Target, a universal stress protein from Arcanobacterium (possibly one domain of it): MTVLIPVRASDLECEAINFGIEYVQTHNEQLRVFLDFASMPQDFANLAEYIQEQIGNLTQKLADAGVDFRVDPVLNGEDLVEKIAAVVDPHGTDTVIVTLKSKTSQVKVQLGSQIQRILLDVPCSVLVRRPSVPDLSAK

Starting nanobody, numbered sequentially along the chain: EVKLVESGGGLVQPGGSLRLSCAASGSISNFIIMGWYRQTPGKQRDLVADILYNDITNYGDSVKGRFTISRDNTKNTVYLQMNSLKPEDTAVYYCYGLSYRGPKYWGQGTQVTVSS

Co-folded model of the target and the binder:
């Protein structure tokens, strides 16, 4: 059983990665992270160096956590949902974990479209997380 | 266990050329990125060039137009063609690779010296 998590390349400290680490540690599974660079602005300066940094940082983070992992980048010209669907065993017990975006996010359309495509086009169980509620008592 | 072994370094006069090779003991298809850094004593390693699995290349500003990175999957080797060499290119050149399943791998380095 493999746990597959799509993650934006700019958000290596996101709740989804931390949840994925804890999830596979509890279930003794492999964690496969799809690191999405294809959604980045087309005019991003020094993109190749940024790709190197983010992949290196994520692989180090996962190695330090002691989990069985694989990191798959999704680069310009590649499609996140197709890459996930290509590696899922339709007769297995793989699980894709996605995290919903708050309605206050300015990226609603693209992220909503990708989750919908995952639900319809990826032949495995999908665990849908809601984001953590902000802790207003800390203010 | 994967090892990266550099070769092709040496002494060359200004304006000359060298070709560095980096051989991987496993398949280079296991790497997302392979490339080269260089380091002079007392300084940080600087990116020289790298190449991604989909053949996108990246070059440091000081080497653009003079250096070319390439790979040969059948030989499990990445090459750095260095043309129009300058004394400031004098450094130890390190091969590196990022794999899907691990942190960065580094070679032991090969010395390039550009001097008359």
């Amino acid at each position: 059983m493999t746990v597959l998590i799509p993650v934006r390349a700019s958000d290596l400290e996101c709740e989804a990665i931390n949840f994925g680490i804890e999830y596979v540690q509890t279930h003794n599974e492999q964690l496969r992270v799809f690191l999405d660079f294809a959604s980045m602005p087309q005019d991003f300066a020094n993109l190749a160096e940024y790709i190197q940094e983010q992949i290196g940082n994520l692989t180090q983070k996962l190695a330090d956590a002691g989990v069985d992992f694989r990191v798959d980048p999704v680069l310009n010209g590649e499609d996140l949902v197709e890459k996930i669907a290509a590696v899922v065993d339709p007769h297995g017990t793989d699980t894709v974990i996605v995290t919903l975006k708050s309605k206050t996010s300015q990226v609603k359309v693209q992220l909503g479209s990708q989750i919908q495509r995952i639900l319809l086009d990826v032949p495995c169980s999908v665990l849908v997380r809601r984001p953590s509620v902000p802790d207003l008592s800390a203010k | 266990e994967v090892k990266l072994v550099e070769s092709g370094g040496g002494l060359v006069q200004p304006g000359g050329s060298l070709r560095l090779s980096c051989a991987a003991s496993g398949s280079i298809s296991n790497f997302i990125i392979m490339g080269w850094y260089r380091q002079t004593p007392g300084k940080q390693r600087d990116l020289v060039a790298d190449i991604l699995y989909n053949d996108i290349t990246n070059y440091g500003d000081s080497v653009k137009g003079r250096f070319t990175i390439s790979r040969d999957n059948t030989k499990n080797t990445v090459y750095l063609q260095m043309n129009s060499l300058k004394p400031e290119d004098t450094a130890v050149y390190y091969c590196y690779g990022l794999s899907y399943r691990g942190p960065k791998y580094w070679g032991q380095g090969t010395q390039v010296t550009v001097s008359s």

The site spanned a target helix carrying Ala48, Ile51, Gln52 and Ile55, a strand from Phe69 to Val74, and nearby Asp68, Leu75, Glu78 and Lys83. All structures and binding outcomes here were predicted by computer, not measured. Each mutant carried swaps in the binder and was compared with the reference, the best design up to that point.

## Mutant 1

Ile32→Phe in CDR1 lowered predicted affinity. The ring lay against target Ile55 and Pro73, as isoleucine had, but binder Tyr53 lost its packing and backbone hydrogen bond with Pro73. The extra bulk may have displaced it.

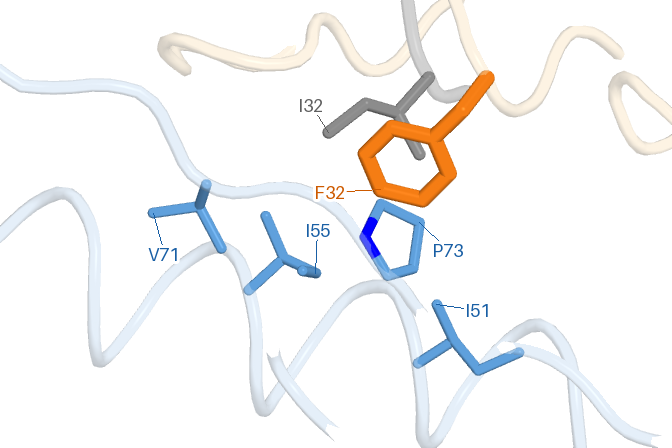
Ile32→Phe near target Ile55 and Pro73, with the old side chain gray, the new one orange and target residues blue. In every panel, a dashed line is a polar contact in that particular model; only those that persist from model to model count as bonds in the text.

## Mutant 2

With Asn30→Asp in CDR1 and Asn58→Ser in CDR2, predicted affinity increased. Position 30 made no lasting contact either way, and the shorter serine let go of target Ala48. Binder Lys104 gained a hydrogen bond to target Gln52, possibly an indirect benefit. Both swaps entered the reference.

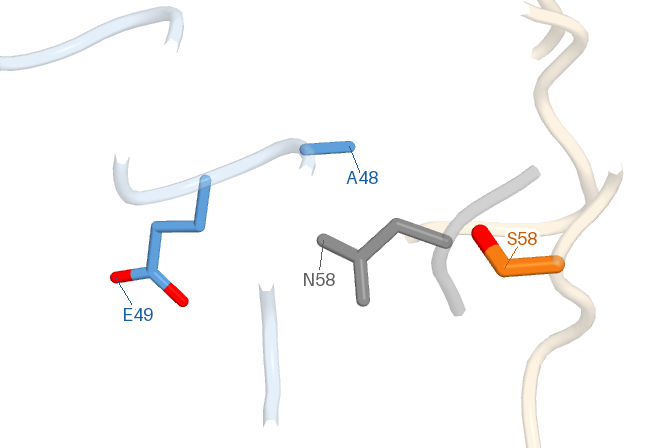
Asn58→Ser near target Ala48 and Glu49.

## Mutant 3

Tyr53→Asn in CDR2 made the modelled interaction much weaker. Tyrosine had rested against target Pro73, Leu75 and Glu78, hydrogen bonding to Glu78, Lys83 and the Pro73 backbone. Asparagine kept none of this, probably being too short and polar to cover the patch.

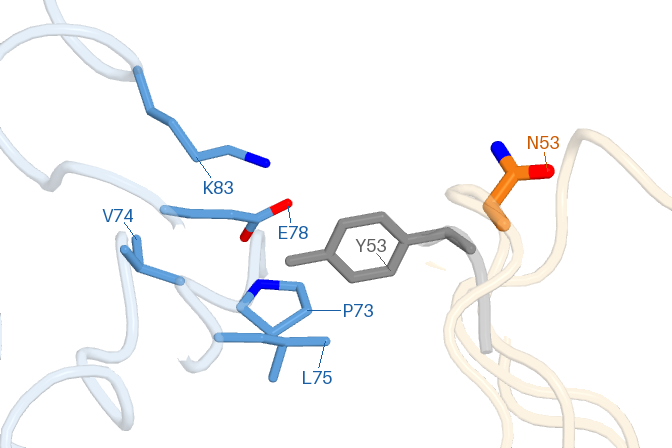
Tyr53→Asn near target Pro73, Leu75, Glu78 and Lys83.

## Mutant 4

Asp50→Tyr in CDR2 with Arg101→Asn in CDR3 scored below the reference. The new tyrosine packed against target Ala48 and bonded to its backbone, while asparagine removed a positive charge near target Arg70. Losses elsewhere may have outweighed this: binder Tyr100 left target Asp72 and Pro73, and binder Lys104 lost its bond to target Gln52.

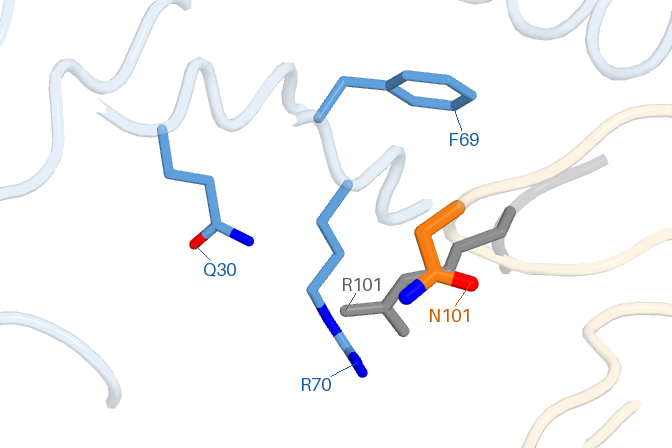
Arg101→Asn near target Phe69 and Arg70.

## Mutant 5

Predicted affinity fell sharply with Ile33→Tyr in CDR1 and Tyr100→Met in CDR3. Position 33 shifted from target Ala48 and Ile51 to Gln52. Methionine kept the backbone pairing with target Val71 and contact with Arg70 but lost Asp72 and Pro73, suggesting that a flat ring covered the strand better. Either swap could have been responsible.

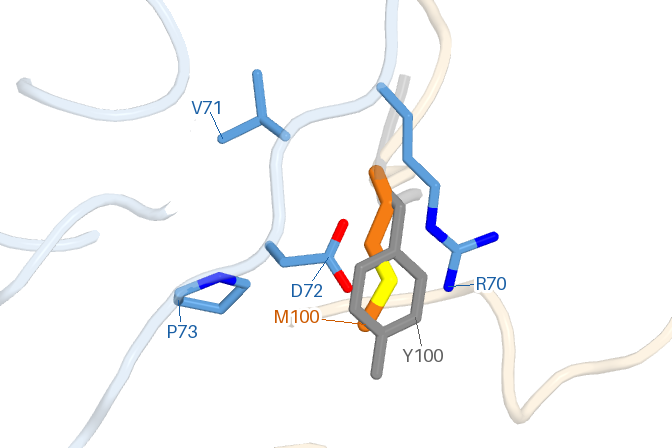
Tyr100→Met along target Arg70, Val71, Asp72 and Pro73.

## Mutant 6

Ile33→Thr with Tyr53→Phe gave far lower predicted affinity. The smaller, more polar threonine lost target Ala48 and Ile51 and only grazed Gln52. Phenylalanine retained Leu75 alone from the tyrosine's target patch, with no hydrogen bonds. Packing thus thinned at both positions.

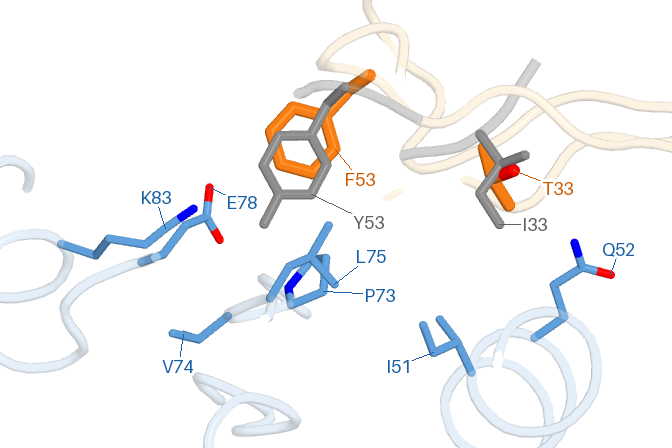
Tyr53→Phe and Ile33→Thr near target Ile51, Gln52, Pro73 and Leu75.

## Mutant 7

The pair Ile33→Val and Tyr53→Glu scored far below the reference. Valine traded target Ala48 and Ile51 for Gln52. Glutamate stayed against target Pro73 and formed a salt bridge with Lys83, but lost Leu75 and Glu78. The charge pair apparently could not offset the lost packing.

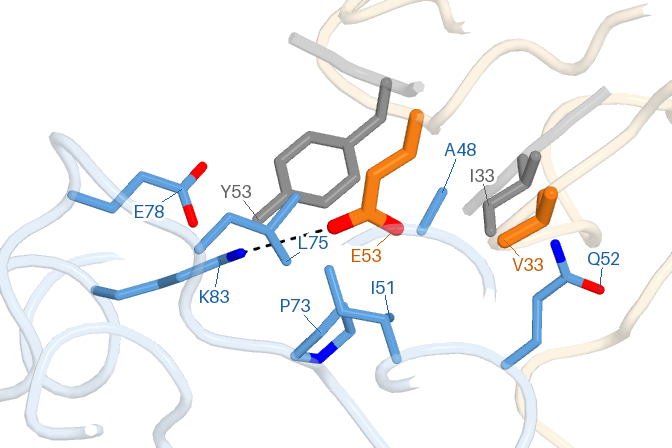
Tyr53→Glu and Ile33→Val near target Ile51, Gln52, Pro73 and Lys83.

## Mutant 8

Ile56→Arg and Ser58→Asn, both in CDR2, left predicted affinity about the same. Arginine brushed target Leu75, which isoleucine had not, and asparagine regained Ala48. Meanwhile binder Tyr100 lost target Pro73, and binder Lys104 lost its bond to target Gln52. Gains and losses may have cancelled, and the reference stood.

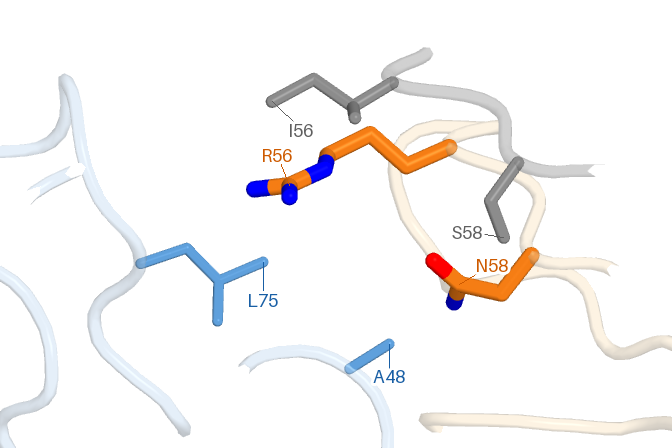
Ile56→Arg and Ser58→Asn near target Ala48 and Leu75.

## Mutant 9

Leu98→Phe in CDR3 strengthened the modelled interaction. Both side chains lay against target Gln52 and Ile55, but the broader ring plausibly covered the helix more fully. Binder Asp50 also settled against target Ala48, and binder Arg101 against target Phe69. This became the reference.

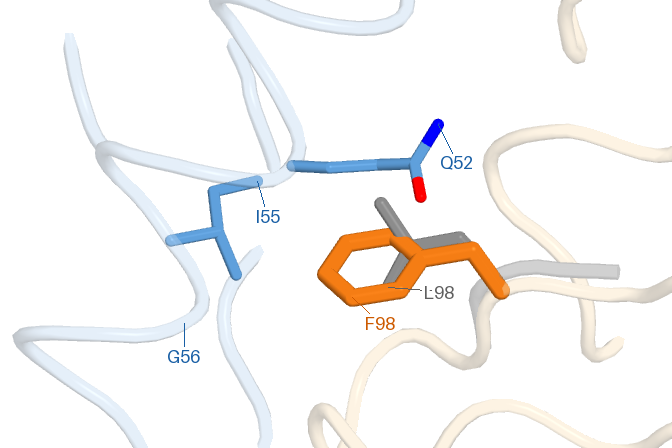
Leu98→Phe beside target Gln52, Ile55 and Gly56.

## Mutant 10

Arg101→Phe with Gly102→Leu in CDR3 decreased predicted affinity greatly. Phenylalanine kept target Arg70 but lost arginine's packing and backbone hydrogen bond with Phe69. Leucine lost glycine's faint touch on target Thr59, and may also have restricted the loop's shape.

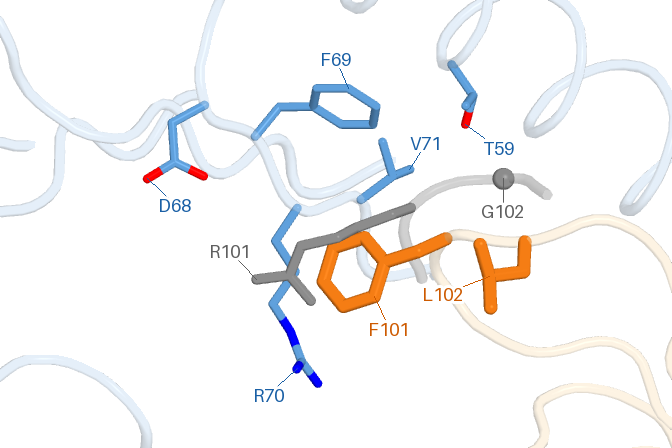
Arg101→Phe and Gly102→Leu near target Thr59, Phe69 and Arg70.

## Mutant 11

The modelled interaction became much weaker with Leu52→Glu in CDR2 and Tyr96→Thr in CDR3. Leucine had skimmed target Leu47, Ala48, Ile51 and Leu75; glutamate lay against Leu75, placing a charge by nonpolar surface. Threonine lost the hydrogen bond to target Gln52. Binder Tyr37 and Asp50 bonded to it instead, but binder Ile33 lost its helix packing, which may have added to the cost.

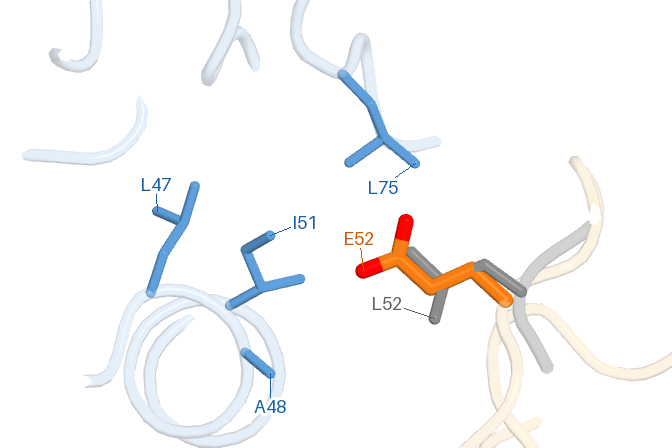
Leu52→Glu near target Leu47, Ala48, Ile51 and Leu75.

## Mutant 12

Tyr53→Gly with Tyr96→Phe produced a large drop in predicted affinity. Glycine, having no side chain, lost all steady contact with the patch around target Pro73, probably the main cost. Phenylalanine lay against target Gln52 but lacked the hydroxyl to bond with it.

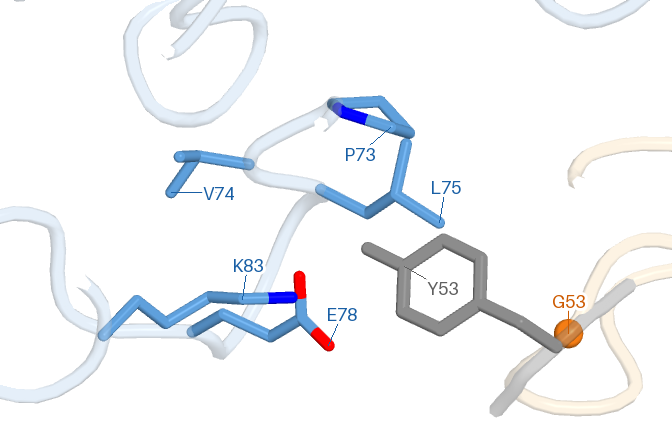
Tyr53→Gly near target Pro73, Leu75, Glu78 and Lys83.

## Mutant 13

Predicted affinity was higher with Pro103→Arg and Lys104→Arg in CDR3. Position 103 stayed clear of the target. Arg104 kept lysine's hydrogen bond to target Gln52 and added packing there, as did binder Tyr96. Closer enclosure of this amide may have outweighed the binder's lost contacts from Ile33 to target Ile51 and Asp50 to target Ala48. Both swaps were carried forward.

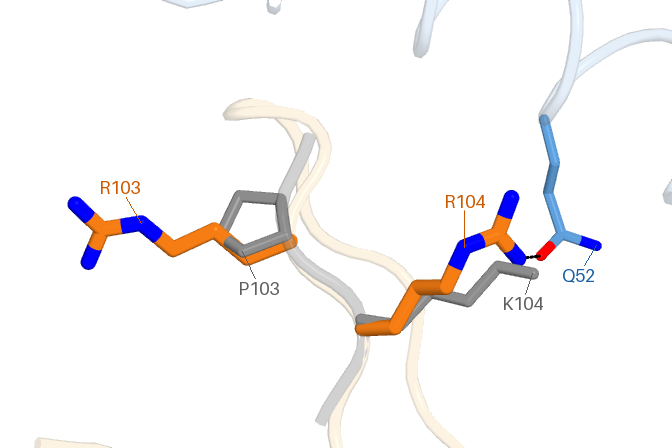
Lys104→Arg and Pro103→Arg, with target Gln52.

## Mutant 14

Tyr53→Trp with Tyr96→Val weakened the modelled interaction. Tryptophan covered target Pro73 and Leu75 and reached Ile51, but made none of tyrosine's hydrogen bonds. Valine lost both bonding and packing with target Gln52. The retained aromatic cover may have limited the decline.

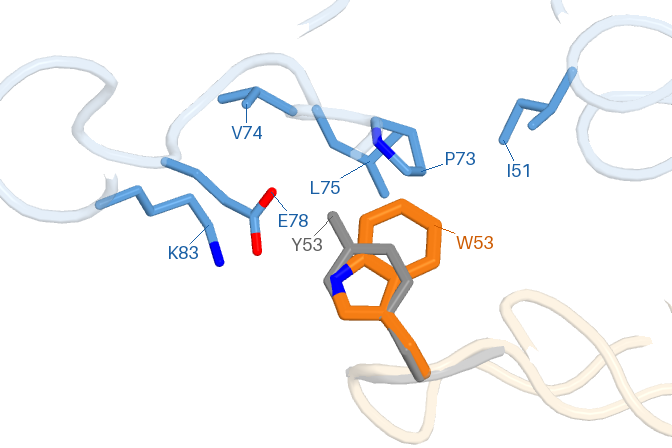
Tyr53→Trp near target Ile51, Pro73 and Leu75.

## Mutant 15

With Tyr53→Arg and Phe98→Gln, predicted affinity was far lower. Arginine kept target Leu75 and the Pro73 backbone bond and formed a salt bridge with Glu78, but lost packing against Pro73 and sat near positively charged Lys83. Glutamine kept target Gln52 but lost Ile55. Both swaps plausibly sacrificed nonpolar cover.

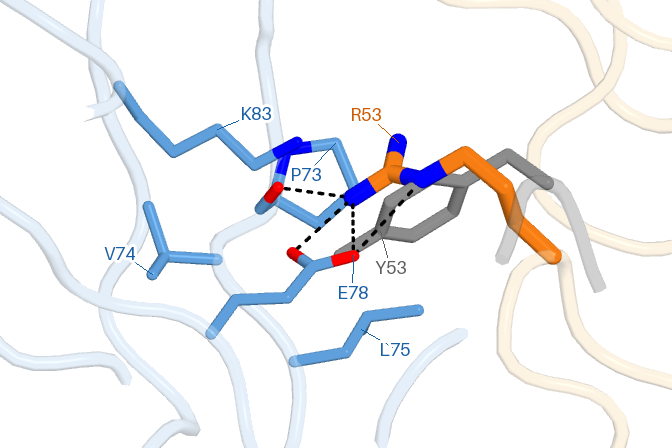
Tyr53→Arg near target Pro73, Leu75, Glu78 and Lys83.

## Mutant 16

Ser99→Asp and Arg104→Lys in CDR3 scored level with the reference, which was retained. Position 99 had no lasting target contact either way. Lysine only grazed target Gln52, so arginine's bond and packing there appeared dispensable in this combination.

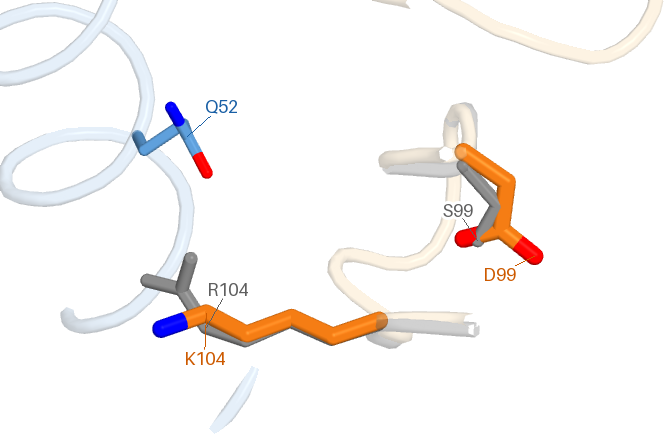
Arg104→Lys and Ser99→Asp, with target Gln52.

## Mutant 17

Predicted affinity hardly changed with Tyr53→Phe and Asn54→Val in CDR2, and neither swap was kept. Phenylalanine lost the hydrogen bonds but held its packing against target Pro73, Leu75 and Glu78. Position 54 still only brushed Leu75 and Glu78, while binder Ile56 gained target Gln42. The contrast with mutant 6 suggested that a well-seated ring mattered more than the hydroxyl, and that the partner swap influenced the outcome.

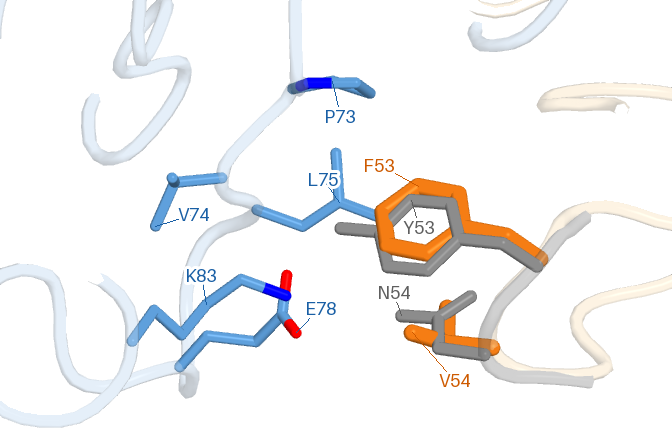
Tyr53→Phe and Asn54→Val near target Pro73, Leu75, Glu78 and Lys83.

## The resulting design

The best design was mutant 13, combining Asn30→Asp, Asn58→Ser, Leu98→Phe, Pro103→Arg and Lys104→Arg. Its predicted affinity was far higher than the start's, and its interface was modelled with confidence.

Final sequence: EVKLVESGGGLVQPGGSLRLSCAASGSISDFIIMGWYRQTPGKQRDLVADILYNDITSYGDSVKGRFTISRDNTKNTVYLQMNSLKPEDTAVYYCYGFSYRGRRYWGQGTQVTVSS

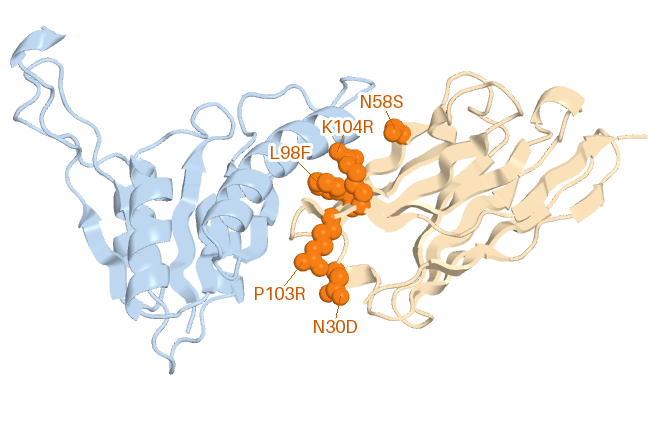
The final complex, with the target pale blue, the binder pale orange and side chains differing from the start as orange spheres.

## What the target wants

The predictions favored an aromatic ring at binder position 53, covering target Pro73 and Leu75. Tyrosine added bonds to target Glu78 and Lys83, though phenylalanine kept pace in one pairing. Along the target strand, they favored binder Tyr100 over Arg70 to Pro73, its backbone paired with Val71, and binder Arg101, which finally bridged to Asp68 and bonded to the Phe69 backbone.

On the target helix, they favored binder Phe98 against Gln52 and Ile55, the only gain traced to a single swap. Binder Tyr96 and, less critically, Arg104 supplied hydrogen bonds to target Gln52. Aliphatic side chains at binder positions 32, 33 and 52 completed the packing.

The predictions disfavored phenylalanine at binder position 32 and small or charged residues at 53. Replacing binder Ile33, Leu52, Tyr96, Tyr100 or Arg101 also accompanied lower predicted affinity, though always alongside another swap. New salt bridges did not rescue designs that gave up nonpolar packing.